Client: Here are the two sequences, each chain numbered straight through from its own first residue.
Target, a bacterial Pleckstrin homology domain-containing protein: MALFGNAHTVDPASAQQEYARLLGPGERVHAAFLLIRDTILFTDRRLILVDKQGITGKKVEYHSIPYRSITHFAVETAGTFDLDAELKIWISGSPTPVQKTFTKGVDIYEVQAILTQFVAR
Starting binder, an antibody Fv with heavy (H:) and light (L:) chains: VH: QVQLVQSGAEVKKPGASVKVSCKASGYTFTNDYINWVRQAPGQGLEWMGNIYPGYGITNYNEKFKNRVTMTRDTSTSTVYMELSSLRSEDTAVYYCARVRYLDNIYWGQGTLVTVSS VL: DIVMTQSPDSLAVSLGERATINCKSSQSLIFNPLFGMAVTWYQQKPGQPPKLLIYWGSKRASGVPDRFSGSGSGTDFTLTISSLQAEDVAVYYCQNNLYDEATFGGGTKVEIK

Predicted structure:
């Protein structure tokens, strides 16, 4: 459940510093969102899904998806603000979408706007 | 710079309604939630709910959801919190707060609402 | 709902001495371990809105002096003022930012002894 609206949205400068080792030369974080087990980074080059794995969360997967590889995406809400929203992203050559659930602390409309900015060019 | 300017103090009788305004400036009004938090005299802070002004999306604390209504006017960059069926325990300072990130919180100056017979 | 329990209710500390404020949550506030715990600390002076001090359990907000620090582990959180100054007299609140409703601790009033 969301607290104080955008509480799970992270300042891009803070995300830039935290994830500096993942980023290429000159790559800039545009936005970062915290999910229950995951973090989603939007950079000026790609979408990065940071997925904590296992019960302890010690394993971390960094899944990089170039924006050009995204064929389409869908945002689904439960019609209002009381429930979590769902993002589906289809990657070229993969029939099963990547699916992520966003809590109310994430502004799903900002997520959709960012995807539009980088994917629907 | 971000500013949130609230309407002035109000005195109400039990059973009445109050509508407090919060005018935002210094940022894109439609893109961030505005939260409402109240504080009774000598008491702590209590979250009442929020509104996303771009689409008018609201989330209410269950305690208040039958008595609170939050609205906005995008032409004046103003949000409103209306609390109905006022009781003496609703006497409090009411704050609006814009939260972009956890490190970036801006508060209004507060509006004292006094409910007395 | 997550209950946030602060202690003590009030605290008197001599100028230049350490002040320690505790906050305990009814559930773990570890949301994303890469950023920390979903605990926020505020300072509030009479007649003013709350002022942000610490976010993600330990990160200092812009303009907050180095004497303020936050720490904790899962359910137990501490705000420390390493050397109390006259301007630090205020009420301090912890806040849960993890779950459904923003829940605040009851507050700790800090005074000069």
């Amino acid at each position: 459940m969301a607290l104080f609206g955008n509480a799970h949205t992270v300042d891009p400068a803070s995300a830039q510093q935290e994830y500096a080792r993942l980023l290429g030369p000159g790559e800039r974080v545009h936005a970062a969102f915290l999910l229950i087990r995951d973090t989603i980074l939007f950079t000026d080059r790609r979408l990065i899904l940071v997925d904590k794995q296992g019960i302890t969360g010690k394993k971390v997967e960094y899944h990089s998806i170039p924006y050009r590889s995204i064929t389409h995406f869908a945002v689904e809400t439960a019609g209002t603000f009381d429930l979590d929203a769902e993002l589906k992203i289809w990657i070229s050559g993969s029939p099963t979408p990547v699916q992520k659930t966003f809590t109310k602390g994430v502004d799903i409309y900002e997520v959709q706007a960012i995807l539009t900015q980088f994917v629907a060019r | 710079q971000v500013q949130l300017v609230q309407s002035g103090a109000e005195v109400k009788k039990p059973g009445a309604s109050v509508k407090v305004s919060c005018k935002a400036s210094g940022y894109t009004f439609t893109n961030d939630y505005i939260n409402w938090v109240r504080q009774a005299p000598g008491q702590g802070l209590e979250w009442m709910g929020n509104i996303y002004p771009g689409y008018g999306i609201t989330n209410y604390n269950e305690k208040f959801k039958n008595r609170v209504t939050m609205t906005r006017d995008t032409s004046t960059s103003t949000v409103y919190m209306e609390l109905s069926s006022l009781r003496s325990e609703d006497t409090a300072v009411y704050y609006c707060a814009r939260v972009r990130y956890l490190d970036n919180i801006y508060w209004g100056q507060g509006t004292l609402v006094t409910v007395s017979s | 709902d997550i209950v946030m329990t602060q202690s003590p209710d009030s605290l008197a500390v001599s100028l230049g001495e350490r002040a320690t404020i505790n906050c305990k949550s009814s559930q773990s506030l570890i949301f994303n371990p890469l950023f920390g715990m979903a605990v926020t600390w505020y300072q509030q002076k009479p007649g003013q809105p709350p002022k942000l001090l610490i976010y993600w359990g330990s990160k200092r907000a812009s303009g907050v002096p180095d004497r303020f620090s936050g720490s904790g582990s899962g359910t137990d959180f501490t705000l420390t003022i390493s050397s109390l100054q006259a301007e630090d007299v205020a009420v301090y609140y912890c806040q849960n930012n993890l779950y459904d409703e923003a829940t605040f601790g009851g507050g700790t009033k800090v005074e000069i002894k």
Where does the binder sit?

Consultant: On the target's N-terminal loop and first helix, the neighboring strands, and the loop around G105 and D107. Target F4 lies between the two chains, near H:V99, H:W47 and L:Q95. CDR-H2 faces K104 and D107, and CDR-L1 faces E18, Y19 and L34. All of this is modelled, and each verdict below is a computed change in binding, not a measured one.

Client: The first round combines H:D32Y, H:R100L and L:F31V. D32 hydrogen-bonds target N6, R100 forms a salt bridge with E110, and F31 lies against H8, L34, L35 and I36. What do they do to the strength of the complex?

Consultant: They are predicted to weaken it, so the starting design remains the incumbent. The variant's pose is too uncertain to read contacts from. Losing the arginine's charge and the phenylalanine's ring may both matter, but the round can't separate them.

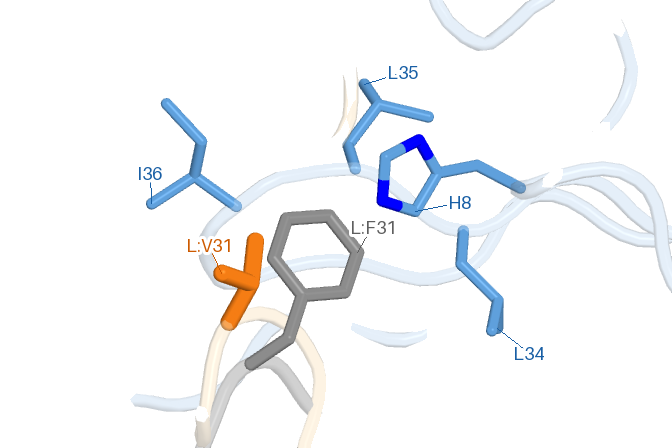
Close-up of L:F31V laid onto the earlier design's pose, with the old side chain gray, the new one orange and target H8, L34, L35 and I36 blue. These views use one predicted model apiece and draw its polar contacts as dashes; the text follows the consensus of the predictions, so the two can differ.

Client: Next, H:D32L, H:N50F and L:N97D. D32 has its bond to N6, N50 in CDR-H2 only grazes F4 and G5, and N97 in CDR-L3 only grazes L3 and F4. With respect to the target, does this variant bind more tightly than the incumbent?

Consultant: No; binding is predicted to be weaker, and the incumbent stays. There is no reliable pose here either. One plausible factor is that L:D97 puts a charge beside greasy L3 and F4.

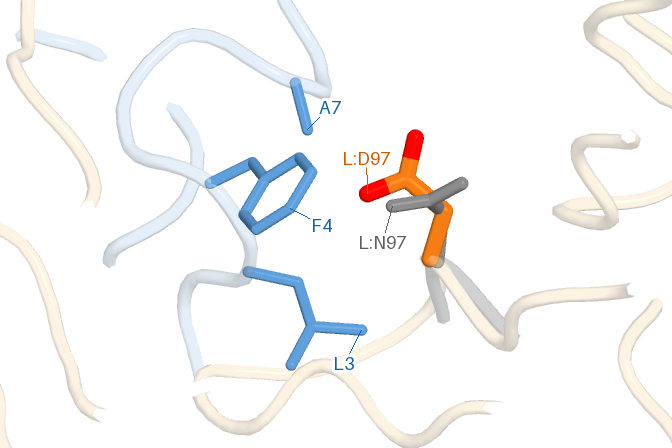
Close-up of L:N97D laid onto the earlier design's pose, with target L3, F4 and A7.

Client: I'm worried that H:Y33N, H:R100Q and L:F31T might wreck binding. Y33 in CDR-H1 lies against G5, while R100 and F31 have the contacts already described. Should I be?

Consultant: Yes, binding is predicted to worsen, and nothing is carried forward. The model can't place this variant confidently. All three substitutions shrink the side chain and two remove an aromatic ring, which probably costs contact, though no single one can be blamed.

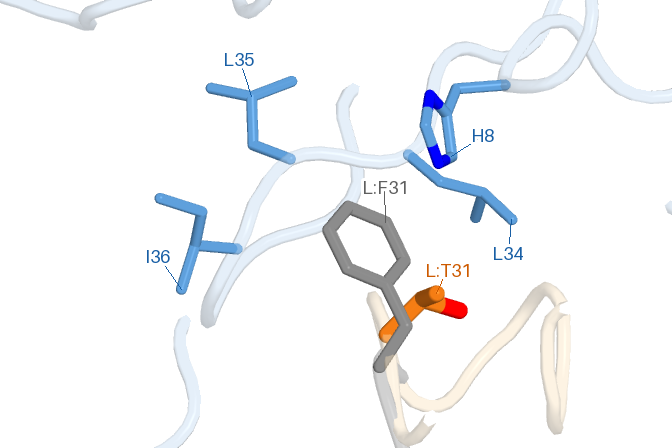
Close-up of L:F31T laid onto the earlier design's pose, with target H8, L34, L35 and I36.

Client: Now L:N97M alone, at the CDR-L3 position that only grazes L3 and F4. Would it bind more tightly or more loosely than the incumbent?

Consultant: More tightly, by prediction, and it becomes the incumbent. M97 now rests against F4, and nearby L:D100 gains a salt bridge with K104. A longer, greasy side chain likely suits the phenylalanine better than a short polar one.

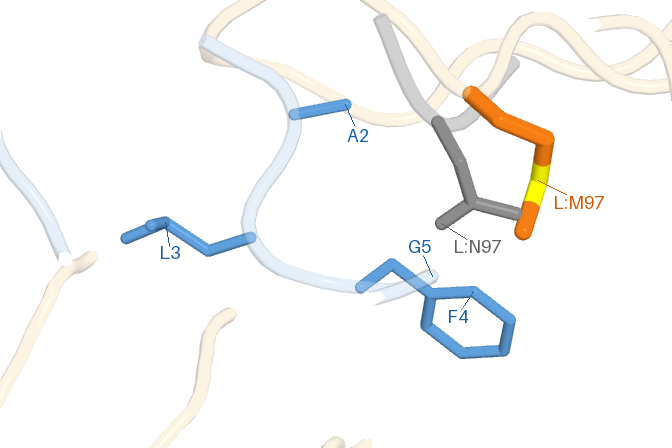
Close-up of L:N97M, with target A2, L3, F4 and G5.

Client: Consider H:R100K, H:L102M and L:L98F. In the new incumbent's pose R100 merely brushes N6 and T9, L102 lies against A7, and L98 brushes M1. Do they raise, lower or preserve binding?

Consultant: They are predicted to preserve it, so the incumbent stays. K100 and M102 keep the old contacts, and F98 shifts its light touch to L3. L:F31 loses H8. The first two swaps are conservative, which may be why little changes.

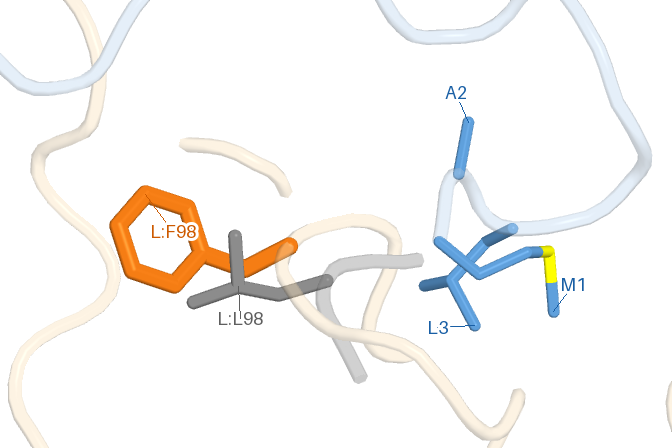
Close-up of L:L98F, with target M1, A2 and L3.

Client: What do H:Y33F, H:Y101T and H:L102K do to the strength of the complex? Y33 now hydrogen-bonds the backbone of G105, Y101 in CDR-H3 covers T9, V10, D11 and P12, and L102 touches A7.

Consultant: They are predicted to weaken it severely, and the incumbent stays. No dependable pose exists. Phenylalanine lacks the hydroxyl for Y33's hydrogen bond, threonine is far smaller than tyrosine, and lysine brings charge to A7; any of these could contribute.

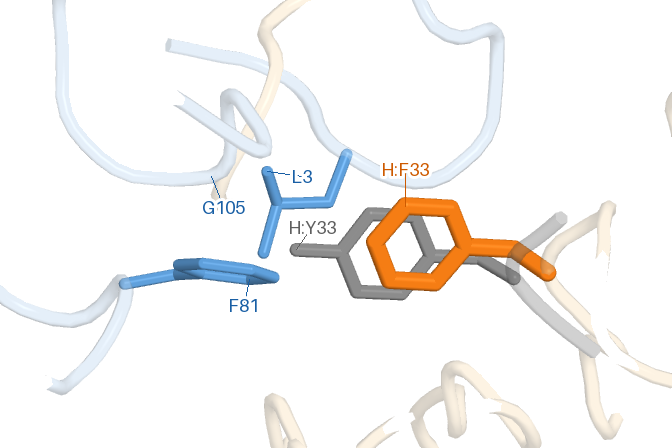
Close-up of H:Y33F laid onto the earlier design's pose, with target L3, F81 and G105.

Client: Next, H:N50S with L:L34Q. N50 grazes L3 and F4; L34 in CDR-L1 rests on Y19 and K52. Does the pair bind more tightly than the incumbent?

Consultant: No, predicted binding is essentially unchanged, and the incumbent stays. Q34 gains a hydrogen bond to E18 and still meets Y19, but leaves K52. The gain and the loss may cancel. S50 just brushes L3.

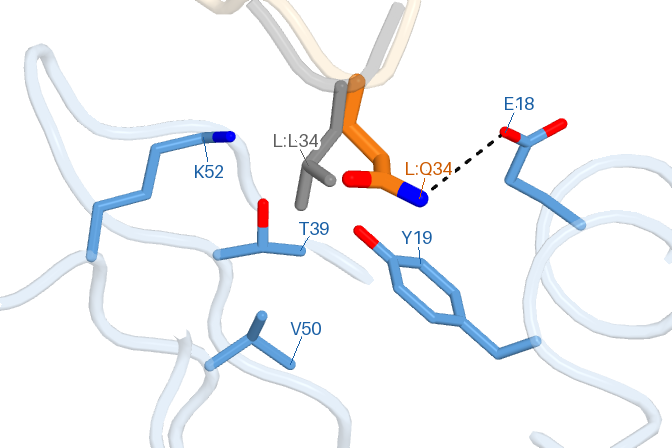
Close-up of L:L34Q, with target E18, Y19, T39, V50 and K52.

Client: I'm worried about H:Y33N, H:R100H and L:Y99F. Y33 holds G105, R100 brushes N6 and T9, and Y99 in CDR-L3 brushes M1, A2 and L3. Should I be?

Consultant: Yes, binding is predicted to worsen greatly, so these are dropped. The pose is not trustworthy. Asparagine is much smaller than Y33's aromatic side chain, a likely but unproven contributor among three changes.

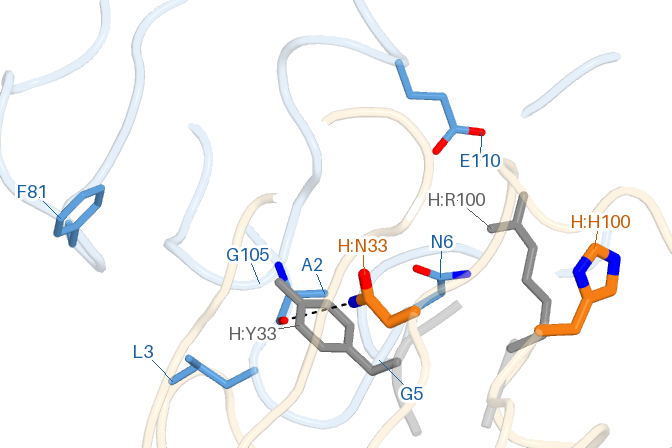
Close-up of H:Y33N and H:R100H, with target A2, L3, G5, N6, F81, G105 and E110.

Client: H:Y33F returns, this time with H:Y101N. Y33 bonds to G105 and Y101 covers T9 through P12. More tightly or more loosely than the incumbent?

Consultant: Far more loosely, by prediction; the incumbent stays. Again the pose gives no usable contacts. Asparagine can't match the broad aromatic surface of Y101, which may account for part of the loss, but the two changes remain entangled.

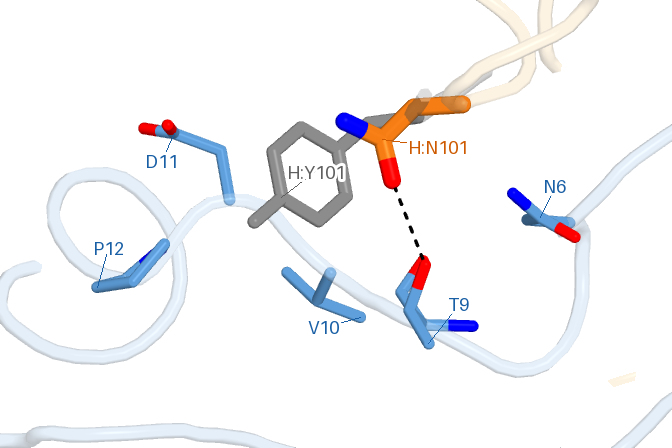
Close-up of H:Y101N, with target N6, T9, V10, D11 and P12.

Client: Consider H:V99G by itself. V99 in CDR-H3 lies against F4 and G5. Does it raise, lower or preserve binding?

Consultant: It is predicted to lower it drastically, and the incumbent stays. The contacts can't be read with confidence, but glycine has no side chain to offer F4, which probably matters. With no companion change, the loss belongs to this substitution.

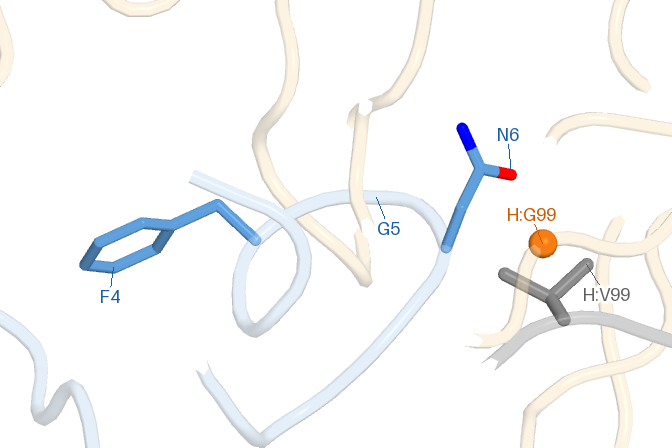
Close-up of H:V99G, with target F4, G5 and N6.

Client: What do H:G54K and L:L34D do to the strength of the complex? G54 in CDR-H2 has no steady contact, and L34 rests on Y19 and K52.

Consultant: They are predicted to strengthen it, and both join L:N97M in the incumbent. D34 forms a salt bridge with K52 and a hydrogen bond to Y19, despite sitting near the like-charged E18. K54 only brushes D107 and E110. The K52 pairing likely helps, but the round doesn't isolate it.

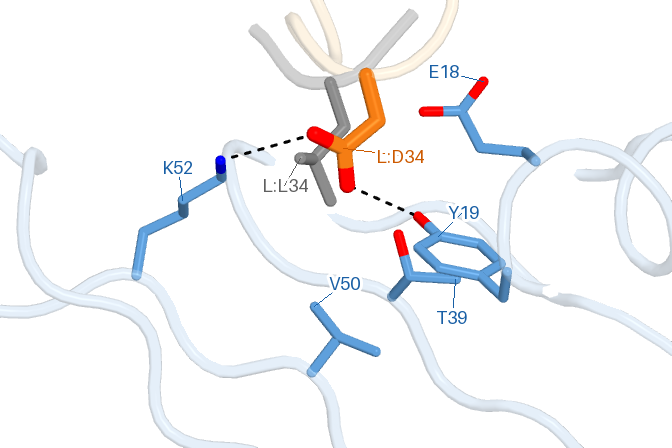
Close-up of L:L34D, with target E18, Y19, T39, V50 and K52.

Client: Now L:N32H alone, in CDR-L1. N32 hydrogen-bonds T39 and the backbone of L35 and D38, and lies against L34. Does the variant bind more tightly than the incumbent?

Consultant: No; binding is predicted to be weaker, so N32 stays. H32 keeps T39, D38 and L34 but loses L35. Neighboring L:F31 also loses L35, I36 and its backbone link to R37, while L:P33 gains K52. The larger ring may disturb its surroundings.

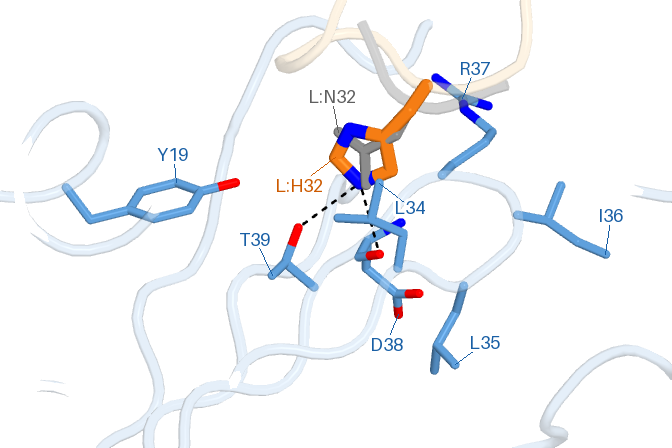
Close-up of L:N32H, with target Y19, L34, L35, I36, R37, D38 and T39.

Client: I'm worried about H:N50G with H:Y55K. N50 now hydrogen-bonds the backbone of L3, and Y55 in CDR-H2 lies against F81 and Y109. Should I be?

Consultant: Yes, binding is predicted to worsen, and the incumbent stays. G50 barely meets L3, and K55 has no steady contact. H:Y33 gains L3 and L:M97 gains G5, but H:Y52 loses F81 and H:V99 loses G5. Swapping an aromatic side chain for lysine probably gives up contact with F81 and Y109.

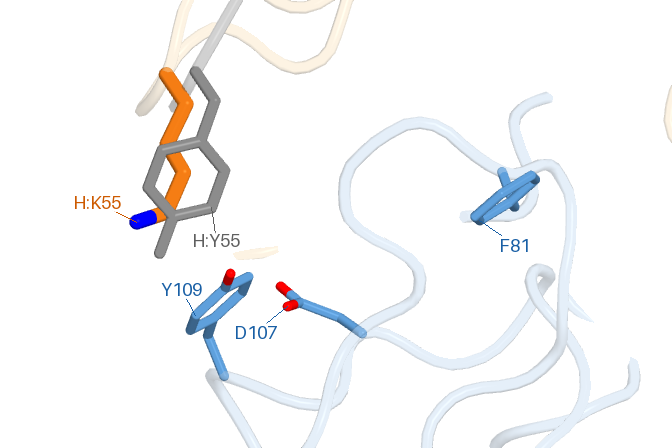
Close-up of H:Y55K, with target F81, D107 and Y109.

Client: H:V99G comes back, now on the updated incumbent, where V99 still touches F4 and G5. More tightly or more loosely?

Consultant: Far more loosely, by prediction, and V99 stays. The pose is again unreliable, but the same inference holds: F4 loses a greasy neighbor.

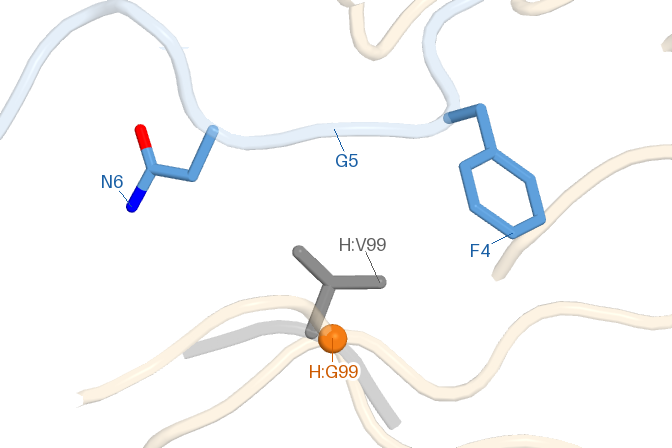
Close-up of H:V99G laid onto the earlier design's pose, with target F4, G5 and N6.

Client: Consider H:R100K, H:L102V and H:D103N, all in CDR-H3. R100 bonds N6 through its backbone, L102 touches G5, N6 and A7, and D103 sits near the like-charged D11. Do they raise, lower or preserve binding?

Consultant: They are predicted to raise it, and all three enter the incumbent. N103 now hydrogen-bonds D11, where removing a like charge plausibly helps. H:K54 gains a salt bridge with E110, and L:P33 gains R37. Against that, V102 keeps only A7, K100 just brushes N6 and T9, and H:N35 loses its bond to F4's backbone. Credit can't be divided.

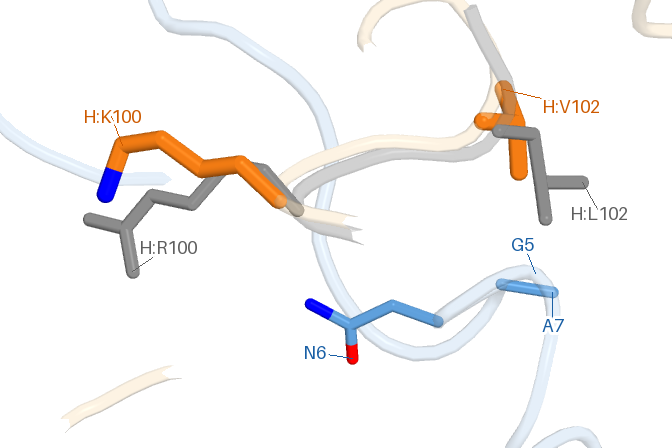
Close-up of H:L102V and H:R100K, with target G5, N6 and A7.

Client: What do L:F31G, L:N32V and L:D100N do to the strength of the complex? F31 covers H8, L34, L35 and I36, N32 bonds T39 and D38's backbone, and D100 has its salt bridge with K104.

Consultant: They are predicted to weaken it, and the incumbent stays. G31 has no steady contact, and V32 keeps only L34. N100 finds new partners in L3, F4, A7 and H8 but gives up K104, and L:D34 loses K52. The lost ring, hydrogen bonds and charge pairs probably outweigh the gains.

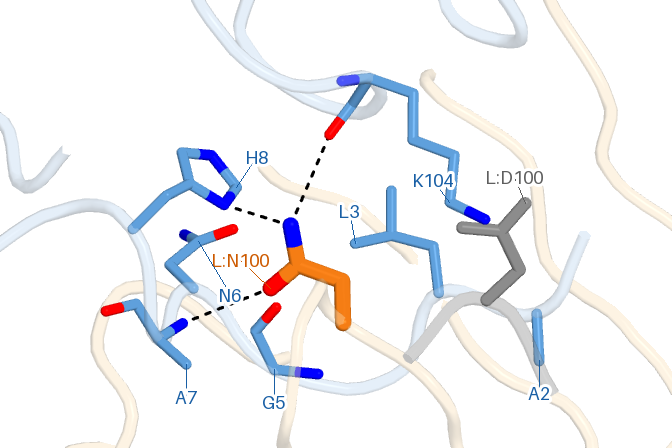
Close-up of L:D100N, the old binder laid onto the new pose, with target A2, L3, G5, N6, A7, H8 and K104.

Client: Next, H:Y52I, H:Y55K and L:D34N. Y52 in CDR-H2 touches F81 and hydrogen-bonds D107, Y55 meets F81 and Y109, and D34 pairs with K52. Does this bind more tightly than the incumbent?

Consultant: No; binding is predicted to be far weaker, and the incumbent stands. I52 has no steady contact. K55 reaches D107, but H:K54 loses both D107 and E110. N34 still touches K52, without the charge pairing. New bonds from H:N31, H:N103 and L:K59 evidently don't compensate; lost aromatic contact and charge pairing are likely reasons.

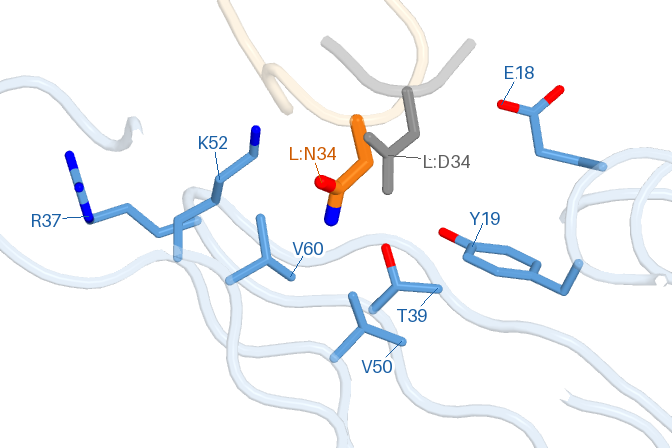
Close-up of L:D34N, with target E18, Y19, R37, T39, V50, K52 and V60.

Client: That was the last round. Which design stands?

Consultant: The one carrying L:N97M, H:G54K, L:L34D, H:R100K, H:L102V and H:D103N. It is predicted to bind far better than the start, with moderate confidence in its interface.
Final binder: VH: QVQLVQSGAEVKKPGASVKVSCKASGYTFTNDYINWVRQAPGQGLEWMGNIYPKYGITNYNEKFKNRVTMTRDTSTSTVYMELSSLRSEDTAVYYCARVKYVNNIYWGQGTLVTVSS VL: DIVMTQSPDSLAVSLGERATINCKSSQSLIFNPDFGMAVTWYQQKPGQPPKLLIYWGSKRASGVPDRFSGSGSGTDFTLTISSLQAEDVAVYYCQNMLYDEATFGGGTKVEIK

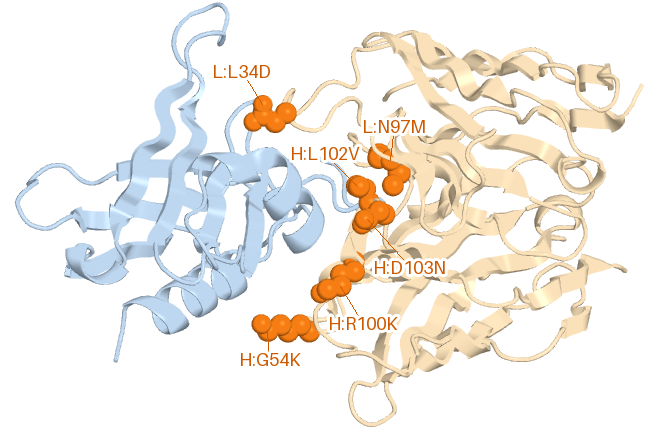
The whole final complex, target pale blue and binder pale orange, with side chains that differ from the start as orange spheres.

Client: So what does this target want from a binder?

Consultant: The predictions favor greasy side chains around F4. H:V99 should not become glycine, the clearest warning here, and methionine at L:97 helps on its own. They also favor keeping the tyrosines at H:33, H:52, H:55 and H:101, and the phenylalanine at L:31: every replacement tried there lost, though always in company. L:N32 should stay, since histidine alone weakens binding.

Charge should be matched to its neighbor. An acid at L:34 suits K52, one at L:100 suits K104, and a lysine at H:54 can reach D107 and E110. Asparagine at H:103 avoids the like charge near D11. These four rest on combined rounds, so they are probable lessons rather than isolated ones. At H:102, a modest greasy side chain facing A7 seems safe, while the one lysine tried there came with a severe loss. Avoid trading aromatic contact for a small or charged side chain, even when a new salt bridge appears in return.